# Mutating a nanobody against a Rhodanobacter LprI-domain protein

Target sequence: MIRIFLRLFLVLGSTQCLAQKADYELMPKKVLLQMTTVNVLIPQARSQQADFQSAIGEAMASRVASCELRHLEGTTTDSEARVLYFTWGAGQKREKEEVVAKFGNDDYTSAIAKYVDAVSDCLEETILLKKKLLEIAQASP

Starting nanobody (VHH): QVQLVESGGALVQPGGSLRLSCAASGFTNPVFLIRWYRQAPGKEREWVAGMVVAFGLTSYEDSVKGRFTISRDDARNTVYLQMNSLKPEDTAVYYCNVISGGIYWGQGTQVTVSS

The two are predicted to dock like this:
């Protein structure tokens, strides 16, 4: 249970009373995307590293998720970041119908498209490193 | 060895329907993202539809929204693109793309919409 989790836990502890009313309505975009990163982007990136030993897989997942966070910070509106957080970033996946009822179809569709673009772009940015790391791992006597 | 094999491309009249299939095998990582792209002659390959598999989230390019549906049959490891109300501007080679620990492309299947 690592220093990163402890720091995130302390930050969440210090902001929980501000988020009680409607956690996505009062949270800045940066916090919404950081929570989405912890709850969705990192675990999803980790699931894509089955070819690596655990420590290398964790490092690769962190690099991919950090790239995805930077993309979403640069491309999403505040409303789109709330959509991503409400849909899965809060730690529970909600159905499309519930999300669309809350935010409208346009914001839902745009948020999903930007999420997909971030994942795709960051895979392209990291795929050469992944291939090189796999070559090194396979060359080990 | 990962393999993606598209099928179902054909010549069809405007207003017709086709169902494209993409048979997938050899993946060792969970399938994360499934996409369909198309490429008309002399043009760049363009995104058509996508599915984030783990969350069942789908999205579509504006010109196909309401006409095309992406889906997956987990039991058969097969991805589909149902295309309805086809128009001449839908004429292209259609490619299946899968993200699963890497980026994988199929060979493409030709769709021609012509009277």
């Amino acid at each position: 249970m690592i220093r990163i989790f402890l720091r995130l836990f302390l930050v969440l502890g210090s902001t929980q009373c501000l988020a009680q009313k409607a956690d996505y309505e009062l949270m800045p975009k940066k916090v919404l995307l950081q929570m989405t990163t912890v709850n969705v982007l990192i675990p999803q990136a980790r699931s894509q590293q089955a070819d690596f030993q655990s420590a290398i897989g964790e490092a690769m997942a962190s690099r991919v998720a950090s790239c995805e966070l930077r993309h979403l910070e640069g491309t999403t509106t505040d409303s789109e970041a709330r959509v991503l957080y409400f849909t899965w970033g809060a730690g529970q996946k909600r159905e499309k119908e519930e999300v669309v009822a809350k935010f409208g179809n346009d914001d839902y569709t745009s948020a999903i498209a930007k999420y997909v673009d971030a994942v795709s772009d960051c895979l392209e940015e990291t795929i050469l490193l992944k291939k090189k790391l796999l070559e090194i791992a396979q060359a080990s006597p | 060895q990962v393999q993606l094999v598209e099928s179902g491309g054909a010549l069809v009249q405007p207003g017709g329907s086709l169902r494209l299939s993409c048979a997938a095998s050899g993946f060792t990582n969970p399938v994360f993202l499934i996409r369909w792209y198309r490429q008309a002659p002399g043009k760049e390959r363009e995104w058509v539809a996508g599915m984030v598999v783990a969350f069942g989230l789908t999205s579509y390019e504006d010109s196909v929204k309401g006409r095309f549906t992406i889906s997956r049959d987990d039991a058969r490891n097969t991805v589909y693109l149902q295309m309805n109300s086809l128009k001449p501007e839908d004429t292209a080679v259609y490619y299946c793309n899968v993200i699963s620990g890497g980026i994988y492309w199929g060979q493409g299947t030709q769709v021609t919409v012509s009277s």

The target is a lysozyme inhibitor LprI N-terminal domain-containing protein from Rhodanobacter sp. B04. Its site is mostly helical, with a hydrophobic strip of Ile112, Tyr115, Val116, Val119 and Leu123, a nearby loop carrying Trp88, and polar residues such as Gln48, Ser120 and Glu124. All three nanobody CDR loops touch it at the start.

Everything said here about structures and binding comes from computation, not measurement. Numbering is sequential along each chain and follows no antibody scheme. Each trial mutates the working design, meaning the best binder so far.

## CDR1 at the target's Ala50 loop

If the binder takes Asn29His in CDR1, it is predicted to bind less strongly. Asn29 hydrogen-bonds to the target's Asp51 and the backbone of Ala50, whereas the histidine variant cannot be placed reliably. In this starting pose, the bulkier ring probably cannot reproduce the amide's bonding geometry. The starting design stays.

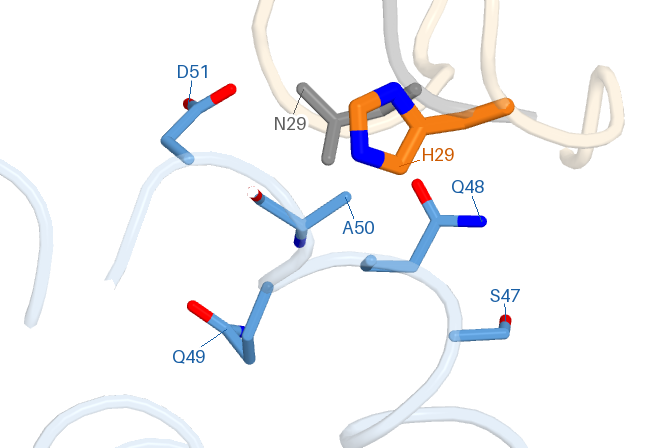
Asn29His, with the old side chain gray, the new one orange, and target residues including Ala50 and Asp51 blue. Throughout, dashed lines are the polar contacts of just the one model drawn; the discussion ignores those that don't recur across predictions.

## CDR2 and CDR3 along the helix

Per the model, Ala54Ser and Phe55Asn in CDR2 with Gly102Asp in CDR3 move binding sharply upward. Phe55 lies against the target's Val40, Trp88 and Lys93, while Asn55 instead hydrogen-bonds to Tyr115. Gly102 offers little contact, but Asp102 forms a salt bridge with the target's Lys131. Binder position 54 stays peripheral.

The pose also shifts. CDR1 gives up hydrogen bonds to the target's Gln48, Ala50 and Asp51, and binder Arg35 gains a salt bridge to target Glu124. The new charge pairs plausibly drive the gain, though no mutation is isolated. This becomes the working design.

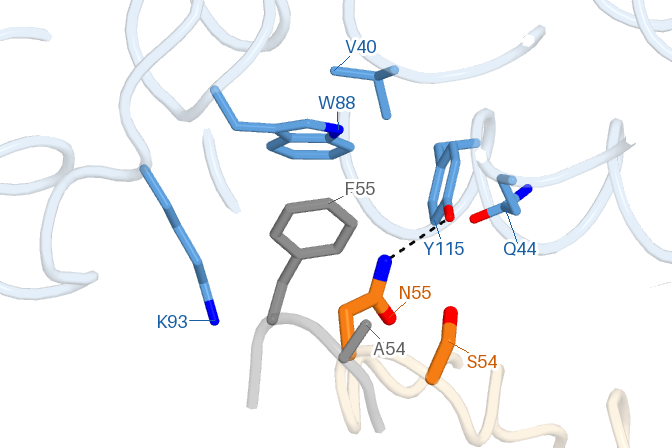
Phe55Asn and Ala54Ser near the target's Gln44, Trp88, Lys93 and Tyr115.

Next to the working design, a variant with Arg35His in CDR1 and Val52Ile, Asn55Ser and Thr58Ile in CDR2 is predicted to bind far worse. No dependable pose emerges. Histidine is shorter than arginine and mostly neutral, so it likely loses the pairing with target Glu124, and serine may fall short of target Tyr115. The set is dropped.

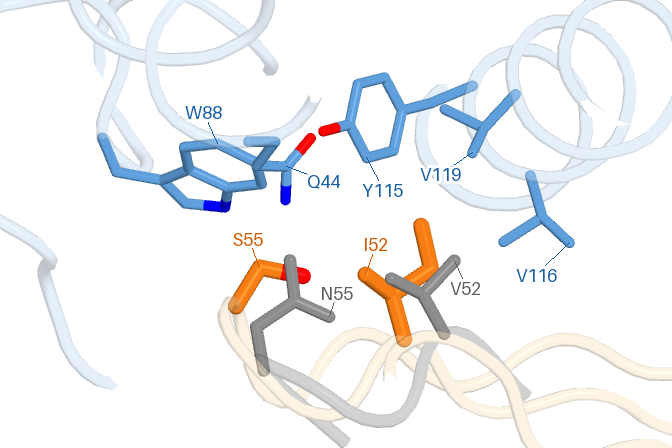
Val52Ile and Asn55Ser beside the target's Trp88, Tyr115, Val116 and Val119.

Assuming the binder acquires Val52Ile alone, the complex is expected to be more stable. Both side chains rest on the target's Tyr115, Val116 and Val119, and the extra carbon probably fills that hydrophobic patch better. Binder Ser59 also gains a hydrogen bond to the backbone of target Ala113. Ile52 is kept, and the previous loss now points to its companion mutations.

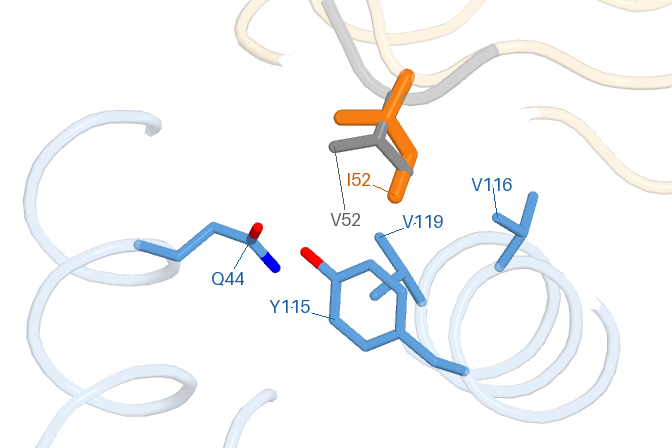
Val52Ile against the target's Tyr115, Val116 and Val119.

## CDR1 between the target's Gln48 and Ser120

If the binder takes Asn29His, Phe32Asn and Leu33Val in CDR1 plus Gly101Asp in CDR3, it is predicted to bind more strongly. Phe32 spreads over the target's Gln44, Gln48, Val119 and Leu123, whereas Asn32 settles on Gln48 and hydrogen-bonds to its backbone. That polar match may help, though its share is unknown. Val33 retains contact with target Ser120, Asp101 only grazes target Ile127, and binder Ile99 leaves target Leu123.

All four mutations are carried forward. His29 is presumably affordable now because the earlier shift has already moved this position to the margin.

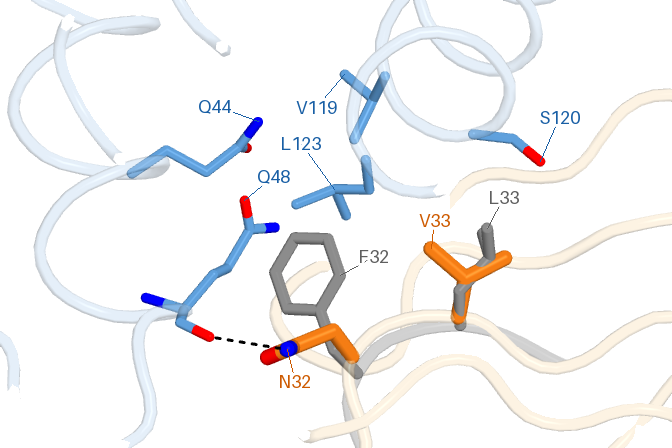
Phe32Asn and Leu33Val with the target's Gln44, Gln48, Ser120 and Leu123.

## The flanks near the target's Trp88 and Lys131

Modelled binding moves downward after Leu57Ile in CDR2 with Ser100Thr and Asp102Ser in CDR3. Ser102 cannot keep the salt bridge to target Lys131, a likely cost. Ile57 trades the target's Ile112 for Trp88 while staying on Tyr115, and Thr100 remains marginal. Binder Arg35 and Ser59 also lose their hydrogen bonds to target Ser120 and Asp117, respectively. The working design stands.

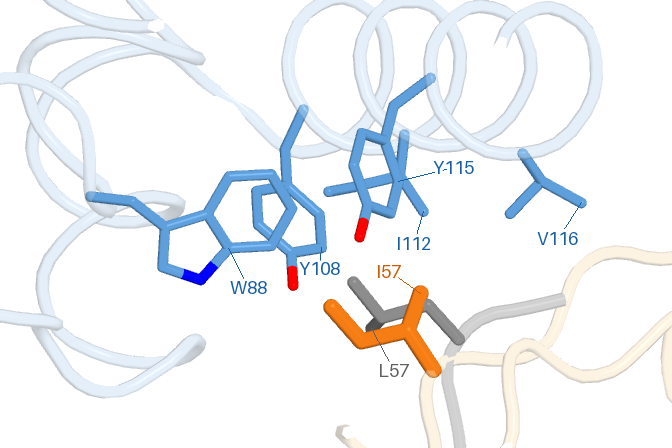
Leu57Ile among the target's Trp88, Ile112 and Tyr115.

Compared with the working design, the CDR2 variant Asn55Ile is predicted to bind worse. Isoleucine leans on the target's Trp88 and Tyr115 but cannot hydrogen-bond to the tyrosine, and the same bonds from binder Arg35 and Ser59 disappear again. Although binder Ile99 regains target Leu123, the added hydrophobic contact apparently does not repay the polar losses. Asn55 stays.

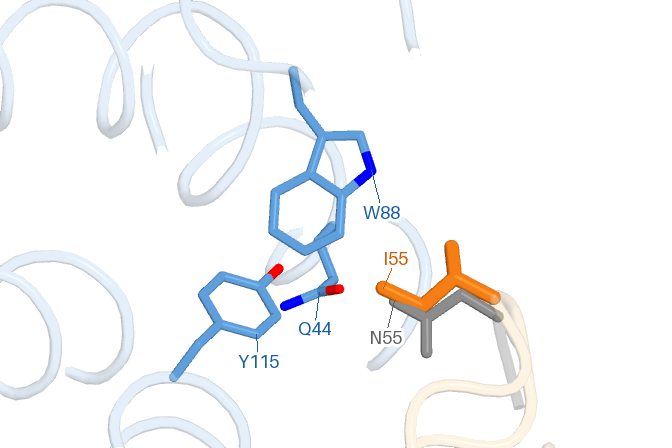
Asn55Ile near the target's Gln44, Trp88 and Tyr115.

## CDR3 and its neighbours around the target's Glu124

With Asn32Phe in CDR1, Ile52Asn in CDR2, and Asp102Leu and Ile103Val in CDR3, the complex is expected to be far less stable. The new pose is uncertain, so only the old contacts offer clues. Asn52 would put an amide on a hydrophobic patch, Leu102 has no charge for target Lys131, and Val103 shortens a side chain lying across the target's Glu124, Ile127 and Leu128. Phe32 would also forfeit the bond to target Gln48. None is kept.

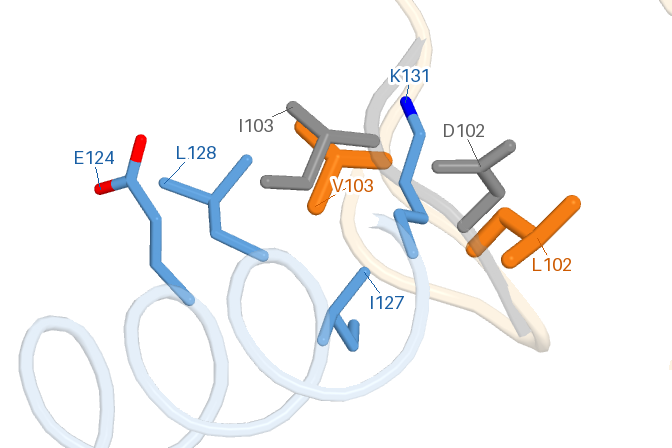
Ile103Val and Asp102Leu, overlaid on the earlier pose, with the target's Glu124, Ile127, Leu128 and Lys131.

If the binder takes Asn55Arg in CDR2 with Ile99Gln and Asp101Gly in CDR3, it is predicted to bind much less strongly. Its placement is unresolved. Arginine may be too long to replace asparagine at target Tyr115, and glutamine may fit poorly where Ile99 sits against the target's Ser120 and Glu124. Binder Asp101 has little contact to lose. The variant is set aside.

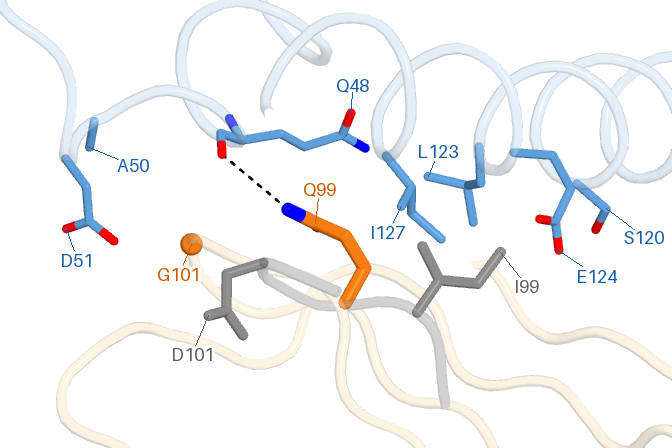
Ile99Gln and Asp101Gly near the target's Ser120, Leu123, Glu124 and Ile127.

Per the model, Arg35Gly in CDR1 with Asp102Asn and Ile103Leu in CDR3 sends binding steeply downward. There is no trustworthy pose to inspect, but the charged partners of the target's Glu124 and Lys131 are both gone. That seems the likeliest cause, although leucine's different branching could contribute. The working design is unchanged.

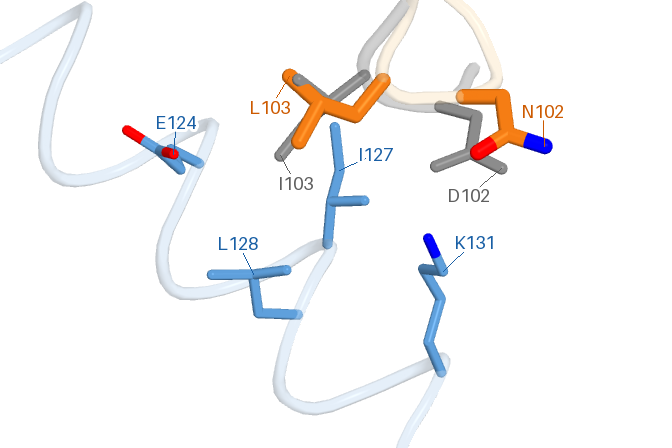
Ile103Leu and Asp102Asn, overlaid on the earlier pose, beside the target's Glu124, Ile127, Leu128 and Lys131.

Next to the working design, a variant with His29Ser and Asn32Leu in CDR1, Thr58Ser in CDR2 and Ile99Leu in CDR3 is predicted to bind about equally well. Leu32 loses the hydrogen bond to target Gln48 but still touches it and reaches Leu123. Leu99 adds the target's Leu123 and Ile127 to its contacts, while binder positions 29 and 58 hardly engage. Extra packing may offset the lost bond. The variant is not adopted.

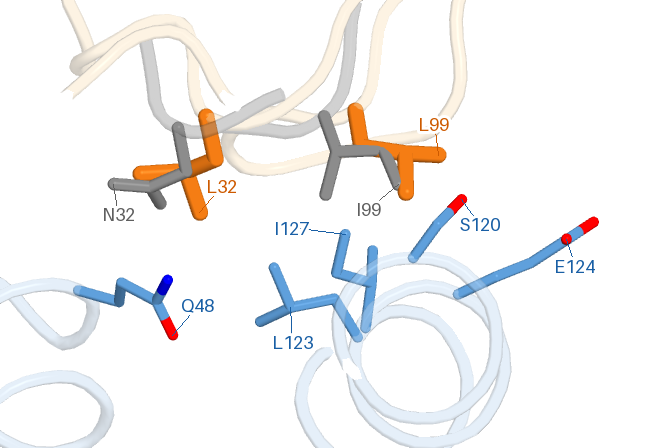
Ile99Leu and Asn32Leu with the target's Gln48, Leu123, Glu124 and Ile127.

Assuming the binder acquires His29Ser in CDR1 and Ile99Tyr, Asp101Ser and Asp102Tyr in CDR3, the computed complex is far less stable. New hydrogen bonds do form, from Tyr99 to the target's Gln49 and Lys130 and from Ser101 to its Asp51 and Lys130. However, Tyr102 lies on the target's Lys131 and Leu134 without a salt bridge, and binder Val33 and Ile103 lose target Ser120 and Leu128, respectively. The large rings may unseat the loop. The set is dropped.

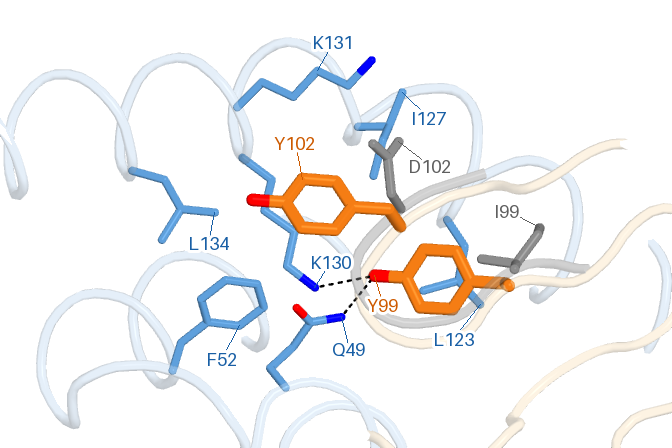
Ile99Tyr and Asp102Tyr near the target's Gln49, Leu123, Lys130, Lys131 and Leu134.

## The CDR1 rim and the helical face

If the binder takes His29Ala alone, it is predicted to bind about as strongly. Either residue merely brushes target Ala50, which suggests that this CDR1 side chain matters little in the current pose. His29 remains.

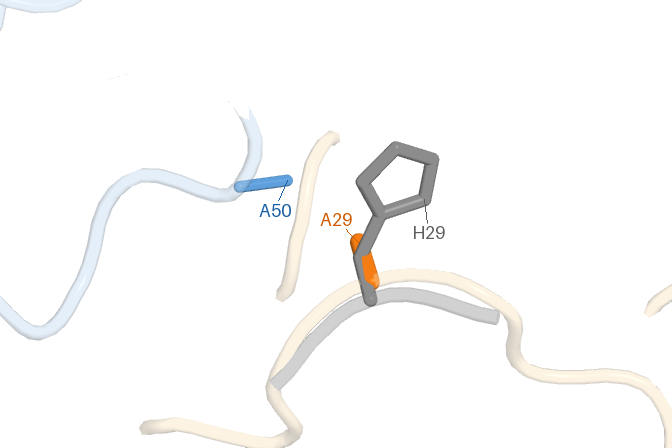
His29Ala beside the target's Ala50.

Modelled binding falls a long way after Arg35Ile in CDR1 with Ser100Tyr, Asp101Thr and Ile103Ala in CDR3. The variant has no well-defined pose. Ile35 cannot supply arginine's polar bonds to the target's Ser120 and Glu124, and Ala103 would cover much less of its Ile127 and Leu128. These are plausible causes, though added bulk at the peripheral binder position 100 could also hurt. Nothing is carried forward.

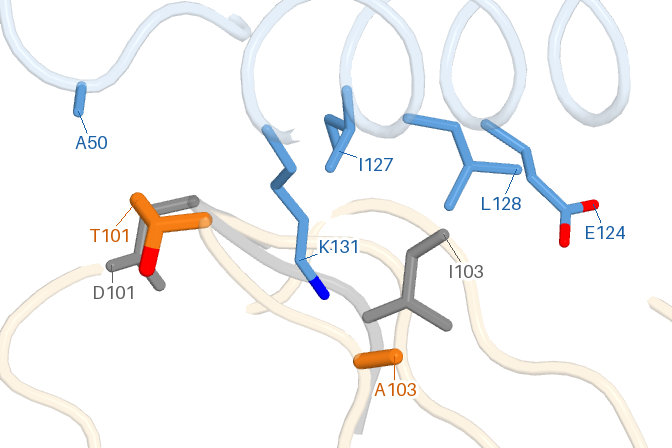
Ile103Ala and Asp101Thr, overlaid on the earlier pose, with the target's Glu124, Ile127 and Leu128.

Against the working design, a variant with Arg35Glu in CDR1 and Leu57Pro, Thr58Gln and Ser59Gly in CDR2 is predicted to bind far worse. Its contacts cannot be read reliably, but Glu35 would face a like charge in target Glu124. Proline may distort the stretch where Leu57 meets the target's Ile112 and Tyr115. Glycine removes the Ser59 side chain, which touches the target's Ala113 and Val116 and hydrogen-bonds to Asp117. The working design stands.

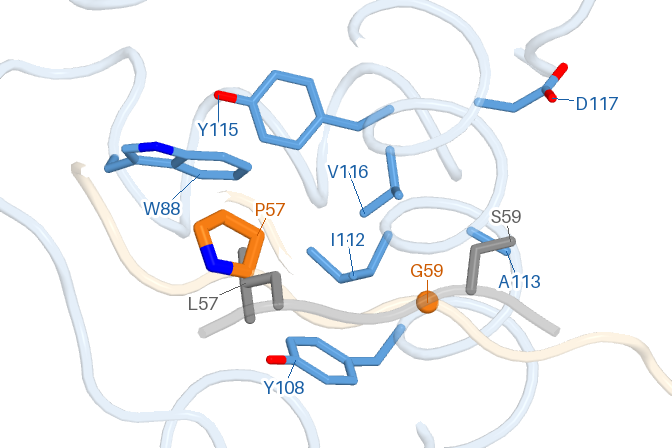
Leu57Pro and Ser59Gly along the target's Ile112, Ala113, Tyr115, Val116 and Asp117.

With Val31Ile and Ile34Val in CDR1, Leu57Phe in CDR2 and Ile99Leu in CDR3, the complex is expected to be about as stable as before. Binder positions 31 and 34 have no persistent contact with the target. Phe57 adds target Trp88, Leu99 again adds target Leu123 and Ile127, and binder Asn32 also reaches Leu123, while binder Ile52 loses target Tyr115. The contacts do not clearly explain why the broader packing brings no gain. The variant is not adopted.

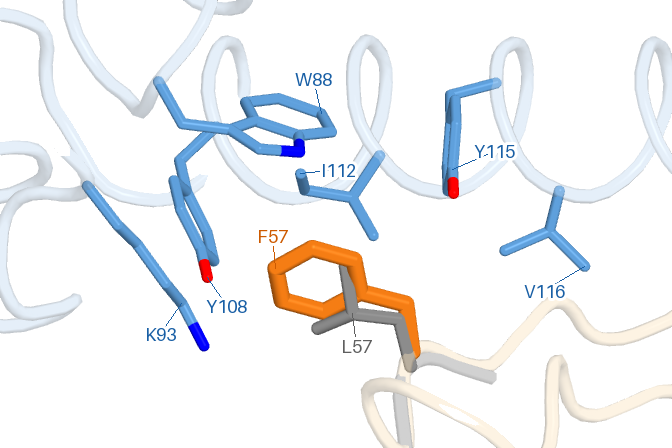
Leu57Phe among the target's Trp88, Ile112 and Tyr115.

## The whole interface

The best design carries Asn29His, Phe32Asn, Leu33Val, Val52Ile, Ala54Ser, Phe55Asn, Gly101Asp and Gly102Asp. It is predicted to bind far better than the start, with a confidently modelled interface.

Final sequence: QVQLVESGGALVQPGGSLRLSCAASGFTHPVNVIRWYRQAPGKEREWVAGMIVSNGLTSYEDSVKGRFTISRDDARNTVYLQMNSLKPEDTAVYYCNVISDDIYWGQGTQVTVSS

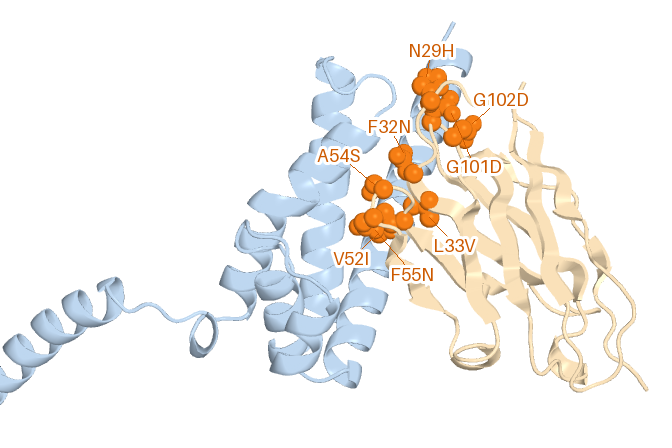
The final complex, with the target pale blue, the binder pale orange, and side chains that differ from the start as orange spheres.

The predictions favor a binder that covers the target's helix with hydrophobic side chains and pairs with the polar groups along it. Single mutations give the clearest evidence, supporting isoleucine at binder position 52 for the target's Tyr115, Val116 and Val119, and a hydrogen-bonding asparagine at 55 for Tyr115.

Grouped mutations suggest keeping a positive Arg35 for target Glu124, a negative Asp102 for target Lys131, and an aliphatic Ile103 over target Ile127 and Leu128. Binder Val33 and Ser59 complete this face at target Ser120 and Asp117. There appears to be room for asparagine or leucine at binder position 32, leucine or phenylalanine at 57, and isoleucine or leucine at 99, while 29 becomes permissive once it sits at the rim.

The predictions argue against removing either salt bridge or trading Asn55 for a hydrophobic residue. More tentatively, they disfavor a polar side chain at 52 or 99, a smaller one at 103, and proline at 57 with glycine at 59.